# Designing a minibinder against a DinB family protein

This site on a bacterial DinB family protein poses a mixed chemical problem. Aromatic and aliphatic side chains lie alongside histidines, arginines and exposed loop backbone. A binder must cover nonpolar surface while offering partners to the polar groups it takes out of water.

Target sequence: MASYLDELYAHQEWADAEYWRAFEAHATALADKAIRARLLHIHQVQCAYVWIAGTRAAQFEFKKVEDFPTMADLKQYARQGHAQMIAIVKAATEKQLDETLEIPWFKPPLKVSVRHALMQAAMHSHYHRGQNATRLRELGGEPPMTDFILWVRDGKPAAKWE

Starting binder, 85 residues: SKTFTSAEFKQMIKIFAFIMVQDLELEEAERSESSGGSSSSKLRKLEKLQEDIEDEYDDMDEDLSVDEIYDRMDALYDEVEELLS

Predicted starting complex, target first:
Amino acid sequence: MASYLDELYAHQEWADAEYWRAFEAHATALADKAIRARLLHIHQVQCAYVWIAGTRAAQFEFKKVEDFPTMADLKQYARQGHAQMIAIVKAATEKQLDETLEIPWFKPPLKVSVRHALMQAAMHSHYHRGQNATRLRELGGEPPMTDFILWVRDGKPAAKWE
Amino acid sequence: SKTFTSAEFKQMIKIFAFIMVQDLELEEAERSESSGGSSSSKLRKLEKLQEDIEDEYDDMDEDLSVDEIYDRMDALYDEVEELLS
Repeated sequence: MASYLDELYAHQEWADAEYWRAFEAHATALADKAIRARLLHIHQVQCAYVWIAGTRAAQFEFKKVEDFPTMADLKQYARQGHAQMIAIVKAATEKQLDETLEIPWFKPPLKVSVRHALMQAAMHSHYHRGQNATRLRELGGEPPMTDFILWVRDGKPAAKWE
Repeated sequence: SKTFTSAEFKQMIKIFAFIMVQDLELEEAERSESSGGSSSSKLRKLEKLQEDIEDEYDDMDEDLSVDEIYDRMDALYDEVEELLS
């Protein structure tokens, strides 16, 4: 069970790193307002689920694009989030994963397991990476192919952020 | 812990409201760009709502019951629906 989530989160980090390298290789994309806003959303939601699944001891910090003076700062925020998510998933017991969360946004409020919340975070990231792929193509770039099965085919490589 | 503290629950409400409205902002920004790139008044209203969510939940009474907290969340949900209608 833990290896399932471990692989899901290893792929997520690798895929995010592939997209960051693709954007950094294409200056128009790296400067693009839509790509920047969606990257923030991807990584902020990742950090939100880290907070929810973690100890919740610190106050969650809401971020806006202007909180990141450079794209390198946003990239560092993303990398820190991935390190925290991987640590949480690696340390999680089945009991912790089966704990119930209540998501008050939904009407009526939705009860989900910690396990399902962690799955949602990874799926949410994948969904938005696809939207950034479309935008990158519109800007003349070539989005990386980050399908899970292709990552498996290539030997489940570690994320390459640089 | 099996249950959230009041402080944790308030933060969960704020977090989910913030990230859901942010997703709606992204969708509205894309829609506006496809329609000719004009800044959308709906986008500005969503941005304002996001700020109001942050402010409101920072000021929520710590003694609110779970039911009262859900009633406040229902009001925010209805406001978002109105903006999107």

All structures and effects on binding described here come from computational prediction, not from laboratory measurement.

The binder's first helix runs along the site. Its I15, F16 and I19 meet a nonpolar patch that includes target V45, Y49, W51 and I52, while its later turns reach target H41, H128, R38 and R135. The third helix lies against the target loop bearing P104, W105 and K107.

Each variant is compared with the parent sequence, the best design up to that point. Edits always refer to binder residues.

## E8K/F16Y/F18Y

E8K/F16Y/F18Y is computed to be unfavorable. Both new first-helix tyrosines keep the phenylalanines' partners, and binder Y16 adds target W105. Binder K8 gains target W51 but puts a positive charge beside target R56. Charge repulsion or the cost of burying a hydroxyl could be responsible.

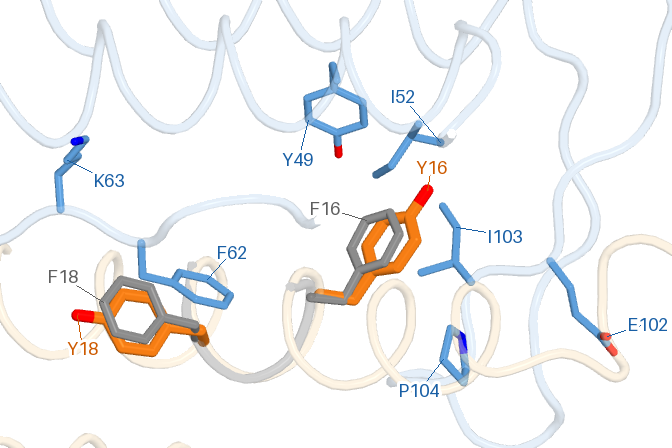
F16Y/F18Y near target Y49, I52, F62 and I103, with old side chains in gray, new ones in orange and target residues in blue. In every panel, a dashed line is a polar contact in that particular model; the discussion ignores those that don't recur across predictions.

## S1T/M20K

Predicted affinity is lower with S1T/M20K. The binder's terminal residue only grazes the target in either form. In the first helix, K20 lies against target W105 as methionine does, but binder M73 loses that ring. A charged side chain may suit this spot less well than a nonpolar one.

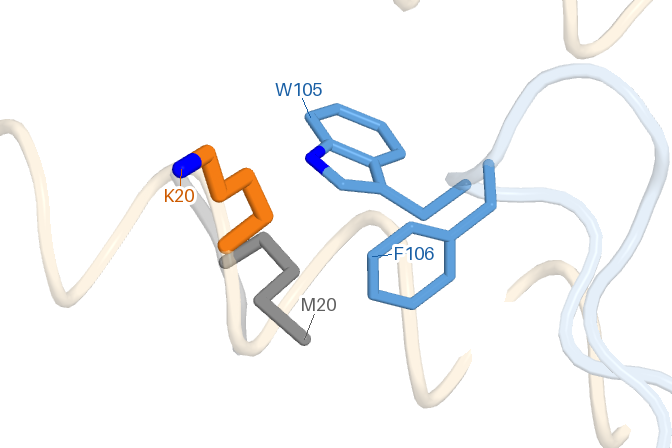
M20K beside target W105 and F106.

## S1E/I19N

S1E/I19N lowers predicted affinity. Binder E1 gains a salt bridge to target K111, and neighboring binder K2 adds hydrogen bonds to the target backbone. Binder N19 still meets target V45, but with an amide in place of hydrocarbon, a mismatch that plausibly outweighs those gains.

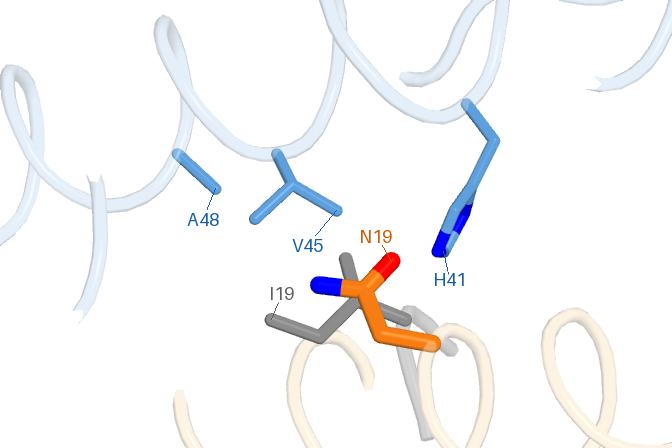
I19N among target H41, V45 and A48.

## F16S/L26Y

F16S/L26Y is computed to be strongly unfavorable. The complex cannot be modelled reliably, so the new contacts are unknown. In the parent sequence, F16 covers target Y49, I52 and I103, and binder L26 rests against target A37, R38 and H41. Serine might leave a cavity, while tyrosine might crowd its neighbors.

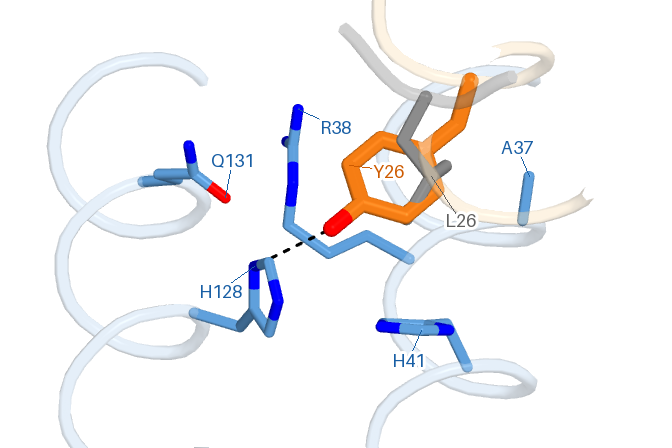
L26Y with target A37, R38 and H41.

## M12Y/F18M

With M12Y/F18M, predicted affinity is higher. Binder M12 touches target P104, whereas Y12 also reaches target I52 and E102 and hydrogen bonds to the latter's backbone. Tyrosine seems suited to this boundary, offering a ring for nonpolar surface and a hydroxyl for the loop. Binder M18 keeps the contact with target F62 and may also contribute. Both edits enter the parent sequence.

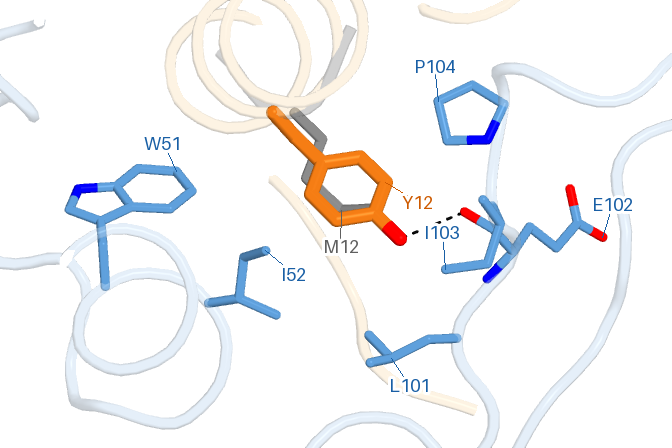
M12Y near target I52, E102 and P104.

## E8R/D23N/Y77F

The variant E8R/D23N/Y77F has lower predicted affinity. Binder R8 trades the salt bridge that E8 now makes with target R56 for a hydrogen bond to that residue's backbone. Binder N23 loses the hydrogen bond to target H128, and third-helix F77 keeps target W105 but lets go of K107. Any of these losses could matter.

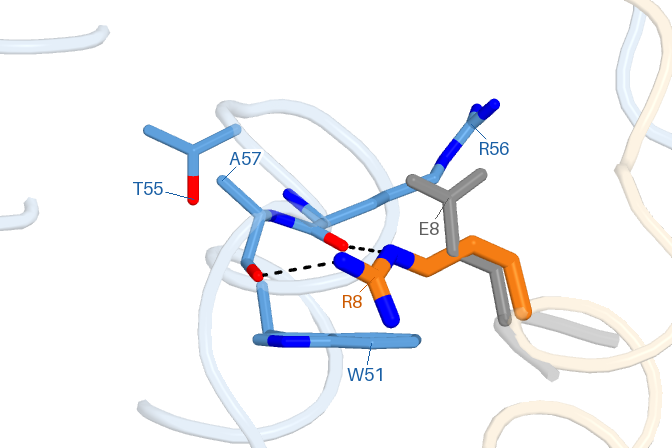
E8R beside target W51, R56 and A57.

## Q11S/Q22L/L26M

Predicted affinity is much lower for Q11S/Q22L/L26M, and no dependable bound arrangement emerges. In the parent sequence, Q11 touches target W51 and Q59, while binder Q22 and L26 both meet target H41. Leucine cannot reproduce glutamine's hydrogen bond to that histidine, but altered packing at any of the edited positions is just as plausible a cause.

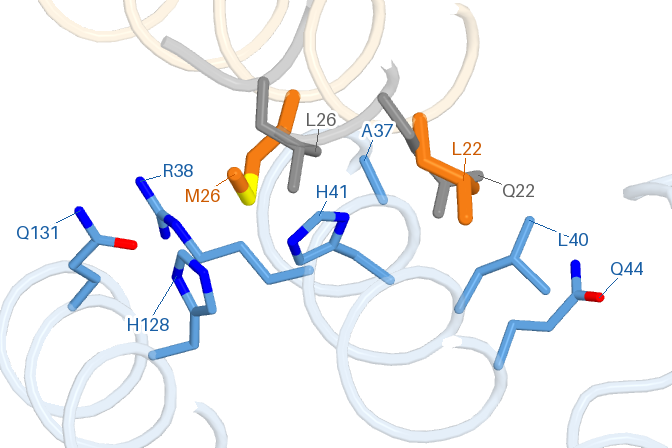
Q22L/L26M near target A37, R38, H41 and Q44.

## K2S/E8D

K2S/E8D is computed to be unfavorable. In the binder's opening loop, K2 lies along target L101 and V114, forms a salt bridge with target E99 and pairs its backbone with target T100. Serine gives these up, and the shorter binder D8 loses the salt bridge to target R56. Together the edits probably loosen this end of the binder.

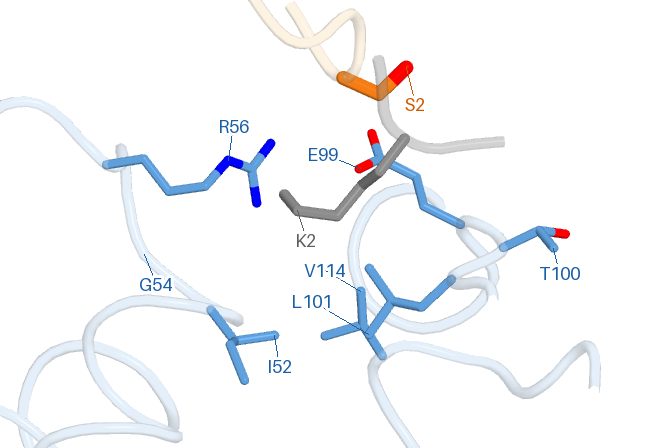
K2S with target R56, E99, T100 and L101.

## Q22N/E54D

Q22N/E54D gives lower predicted affinity. Binder N22 retains the hydrogen bond to target H41, and position 54, in the second helix, loses only glancing contact with target F62 and K64. Binder M73 slips off target W105, but the contacts offer no clear explanation.

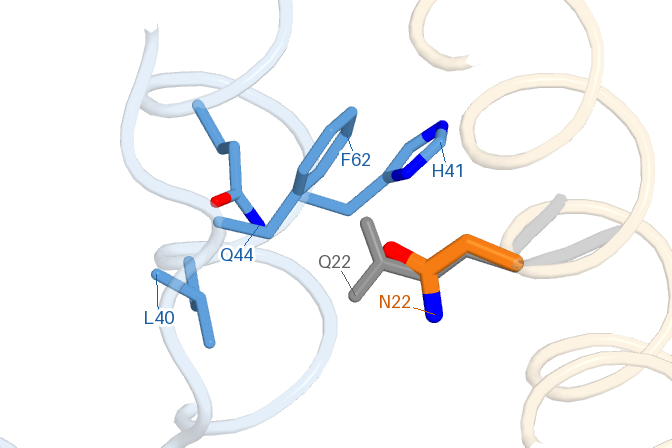
Q22N near target L40, H41 and Q44.

## E8G/M20I/D74E

The combination E8G/M20I/D74E is computed to be unfavorable. Glycine removes the salt bridge to target R56 and may destabilize the binder's first helix. Binder I20 still meets target W105, while third-helix E74 only brushes target K107. New contacts elsewhere apparently fail to compensate.

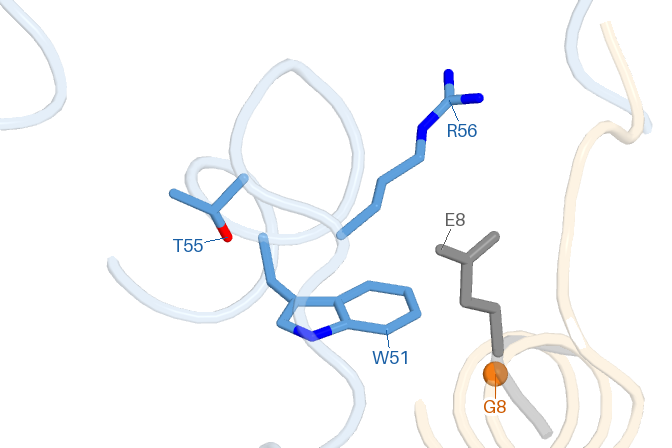
E8G beside target W51, T55 and R56.

## I15M/E33K

I15M/E33K leaves predicted affinity essentially unchanged. Binder M15 keeps target F60 and exchanges target W51 for A48 and I52. Binder K33 replaces a salt bridge to target R135 with a nearby like charge. The edits may offset each other, or both may matter little. Neither is carried forward.

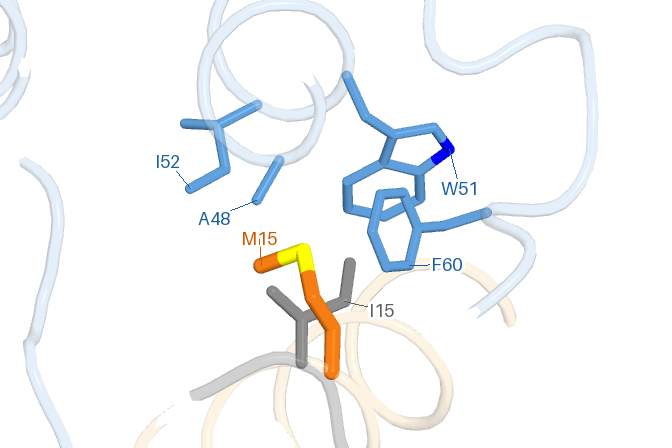
I15M among target A48, W51, I52 and F60.

## Q22N/L26V

For Q22N/L26V, predicted affinity is lower. Binder N22 again hydrogen bonds to target H41, while the shorter binder V26 keeps target R38 and H41 but no longer reaches A37. Reduced packing is a reasonable suspect, although Q22N also appears in an earlier unfavorable variant.

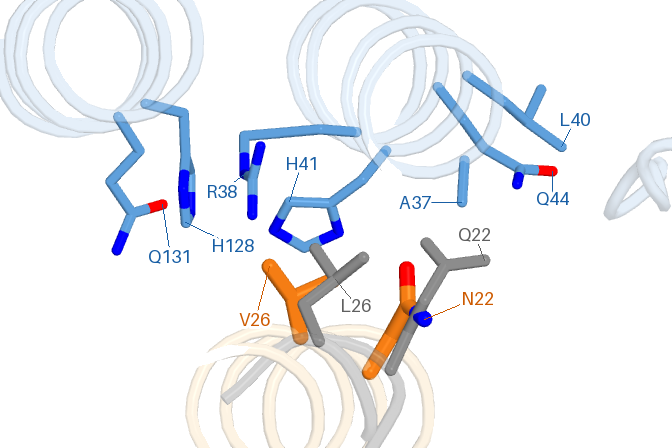
Q22N/L26V with target A37, R38, H41 and Q44.

## F4D/Q11Y

F4D/Q11Y is computed to be highly unfavorable. In the binder's opening loop, F4 rests against target R56 and L101, whereas aspartate finds no lasting partner. Binder Y11 hydrogen bonds to target Q59 but loses target W51. The distant salt bridge from binder E33 to target R135 also disappears, suggesting that lost nonpolar packing changes how the whole helix sits.

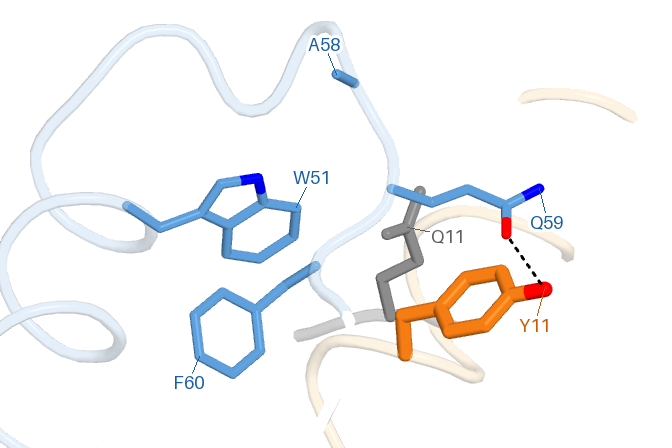
Q11Y near target W51, A58, Q59 and F60.

## K2I/E8Q/Q11V

Predicted affinity is much higher with K2I/E8Q/Q11V. Binder I2 gives up the salt bridge to target E99 but keeps the backbone pairing with target T100 and removes a positive charge near target R56. Binder Q8 exchanges its salt bridge for a hydrogen bond to the backbone of target R56 and touches target W51. Binder V11 retains target W51 and Q59 and adds F60.

Close packing by neutral side chains seems worth more here than the lost ion pairs, though no single edit can take the credit. This variant becomes the parent sequence.

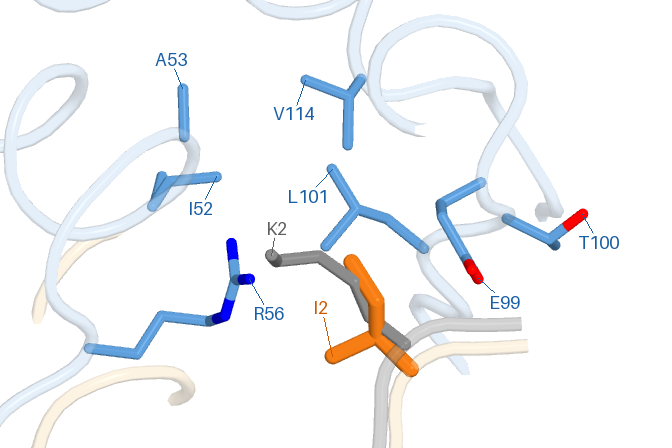
K2I beside target R56, E99, T100 and L101.

## A17L/Q22G/E79K

A17L/Q22G/E79K is computed to be favorable. Binder positions 17, in the first helix, and 79, in the third, make no persistent target contact before or after. Binder G22 loses the hydrogen bond to target H41, while binder I15 gains target I52. These contacts do not readily explain the improvement, but they suggest that the hydrogen bond is dispensable. All three edits are kept.

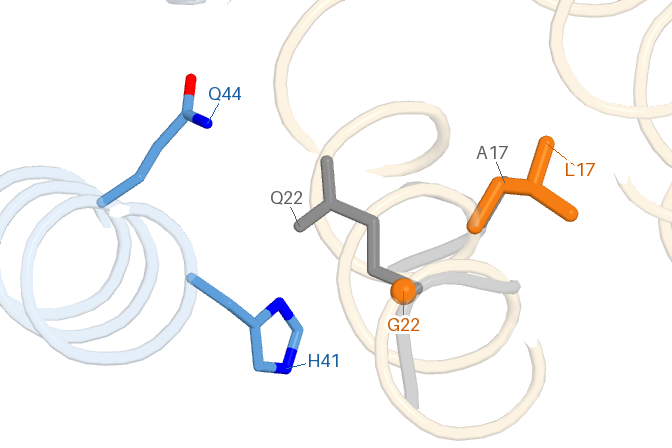
A17L/Q22G with target H41 and Q44.

## The design with K2I/E8Q/Q11V/M12Y/A17L/F18M/Q22G/E79K

The best design overall carries these eight edits. Its predicted affinity is much higher than that of the starting binder, and its interface is modelled with confidence.

Final sequence: SITFTSAQFKVYIKIFLMIMVGDLELEEAERSESSGGSSSSKLRKLEKLQEDIEDEYDDMDEDLSVDEIYDRMDALYDKVEELLS

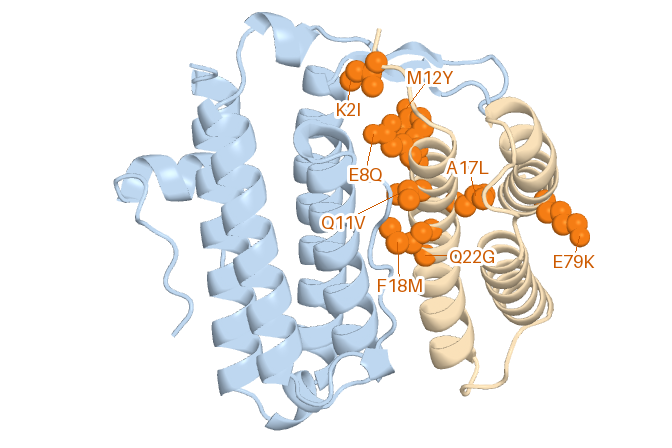
The whole final complex, with the target in pale blue, the binder in pale orange and side chains that differ from the start as orange spheres.

## What this target wants from a binder

The predictions favor a nonpolar face on the first helix. Binder V11, I15, F16, M18 and I19 together cover target V45, A48, Y49, W51, I52, F60 and F62. Tyrosine at binder position 12 extends that face and bonds to the backbone of target E102. Around target W51, R56 and L101, the favored set is neutral: hydrophobic binder I2 and F4, with glutamine at position 8.

Farther along, the best model keeps binder D23 hydrogen bonded to target H41, H124 and H128, and binder L26 against target A37, R38 and H41. On the binder's third helix, aromatic Y70 and Y77 meet target W105. Binder acids pair with the target's basic residues: E30 with R38, D74 and D78 with K107, and E33 with R135, although that last pair may be expendable.

The predictions disfavor variants that put polar or charged residues at binder positions 4, 16, 19 or 20, replace L26, or remove the charge of D23. They also disfavor those with lysine, arginine, aspartate or glycine at 8, serine or tyrosine at 11, and asparagine or leucine at 22, where glycine is accepted. Because every variant combines edits, each single-position preference remains an inference.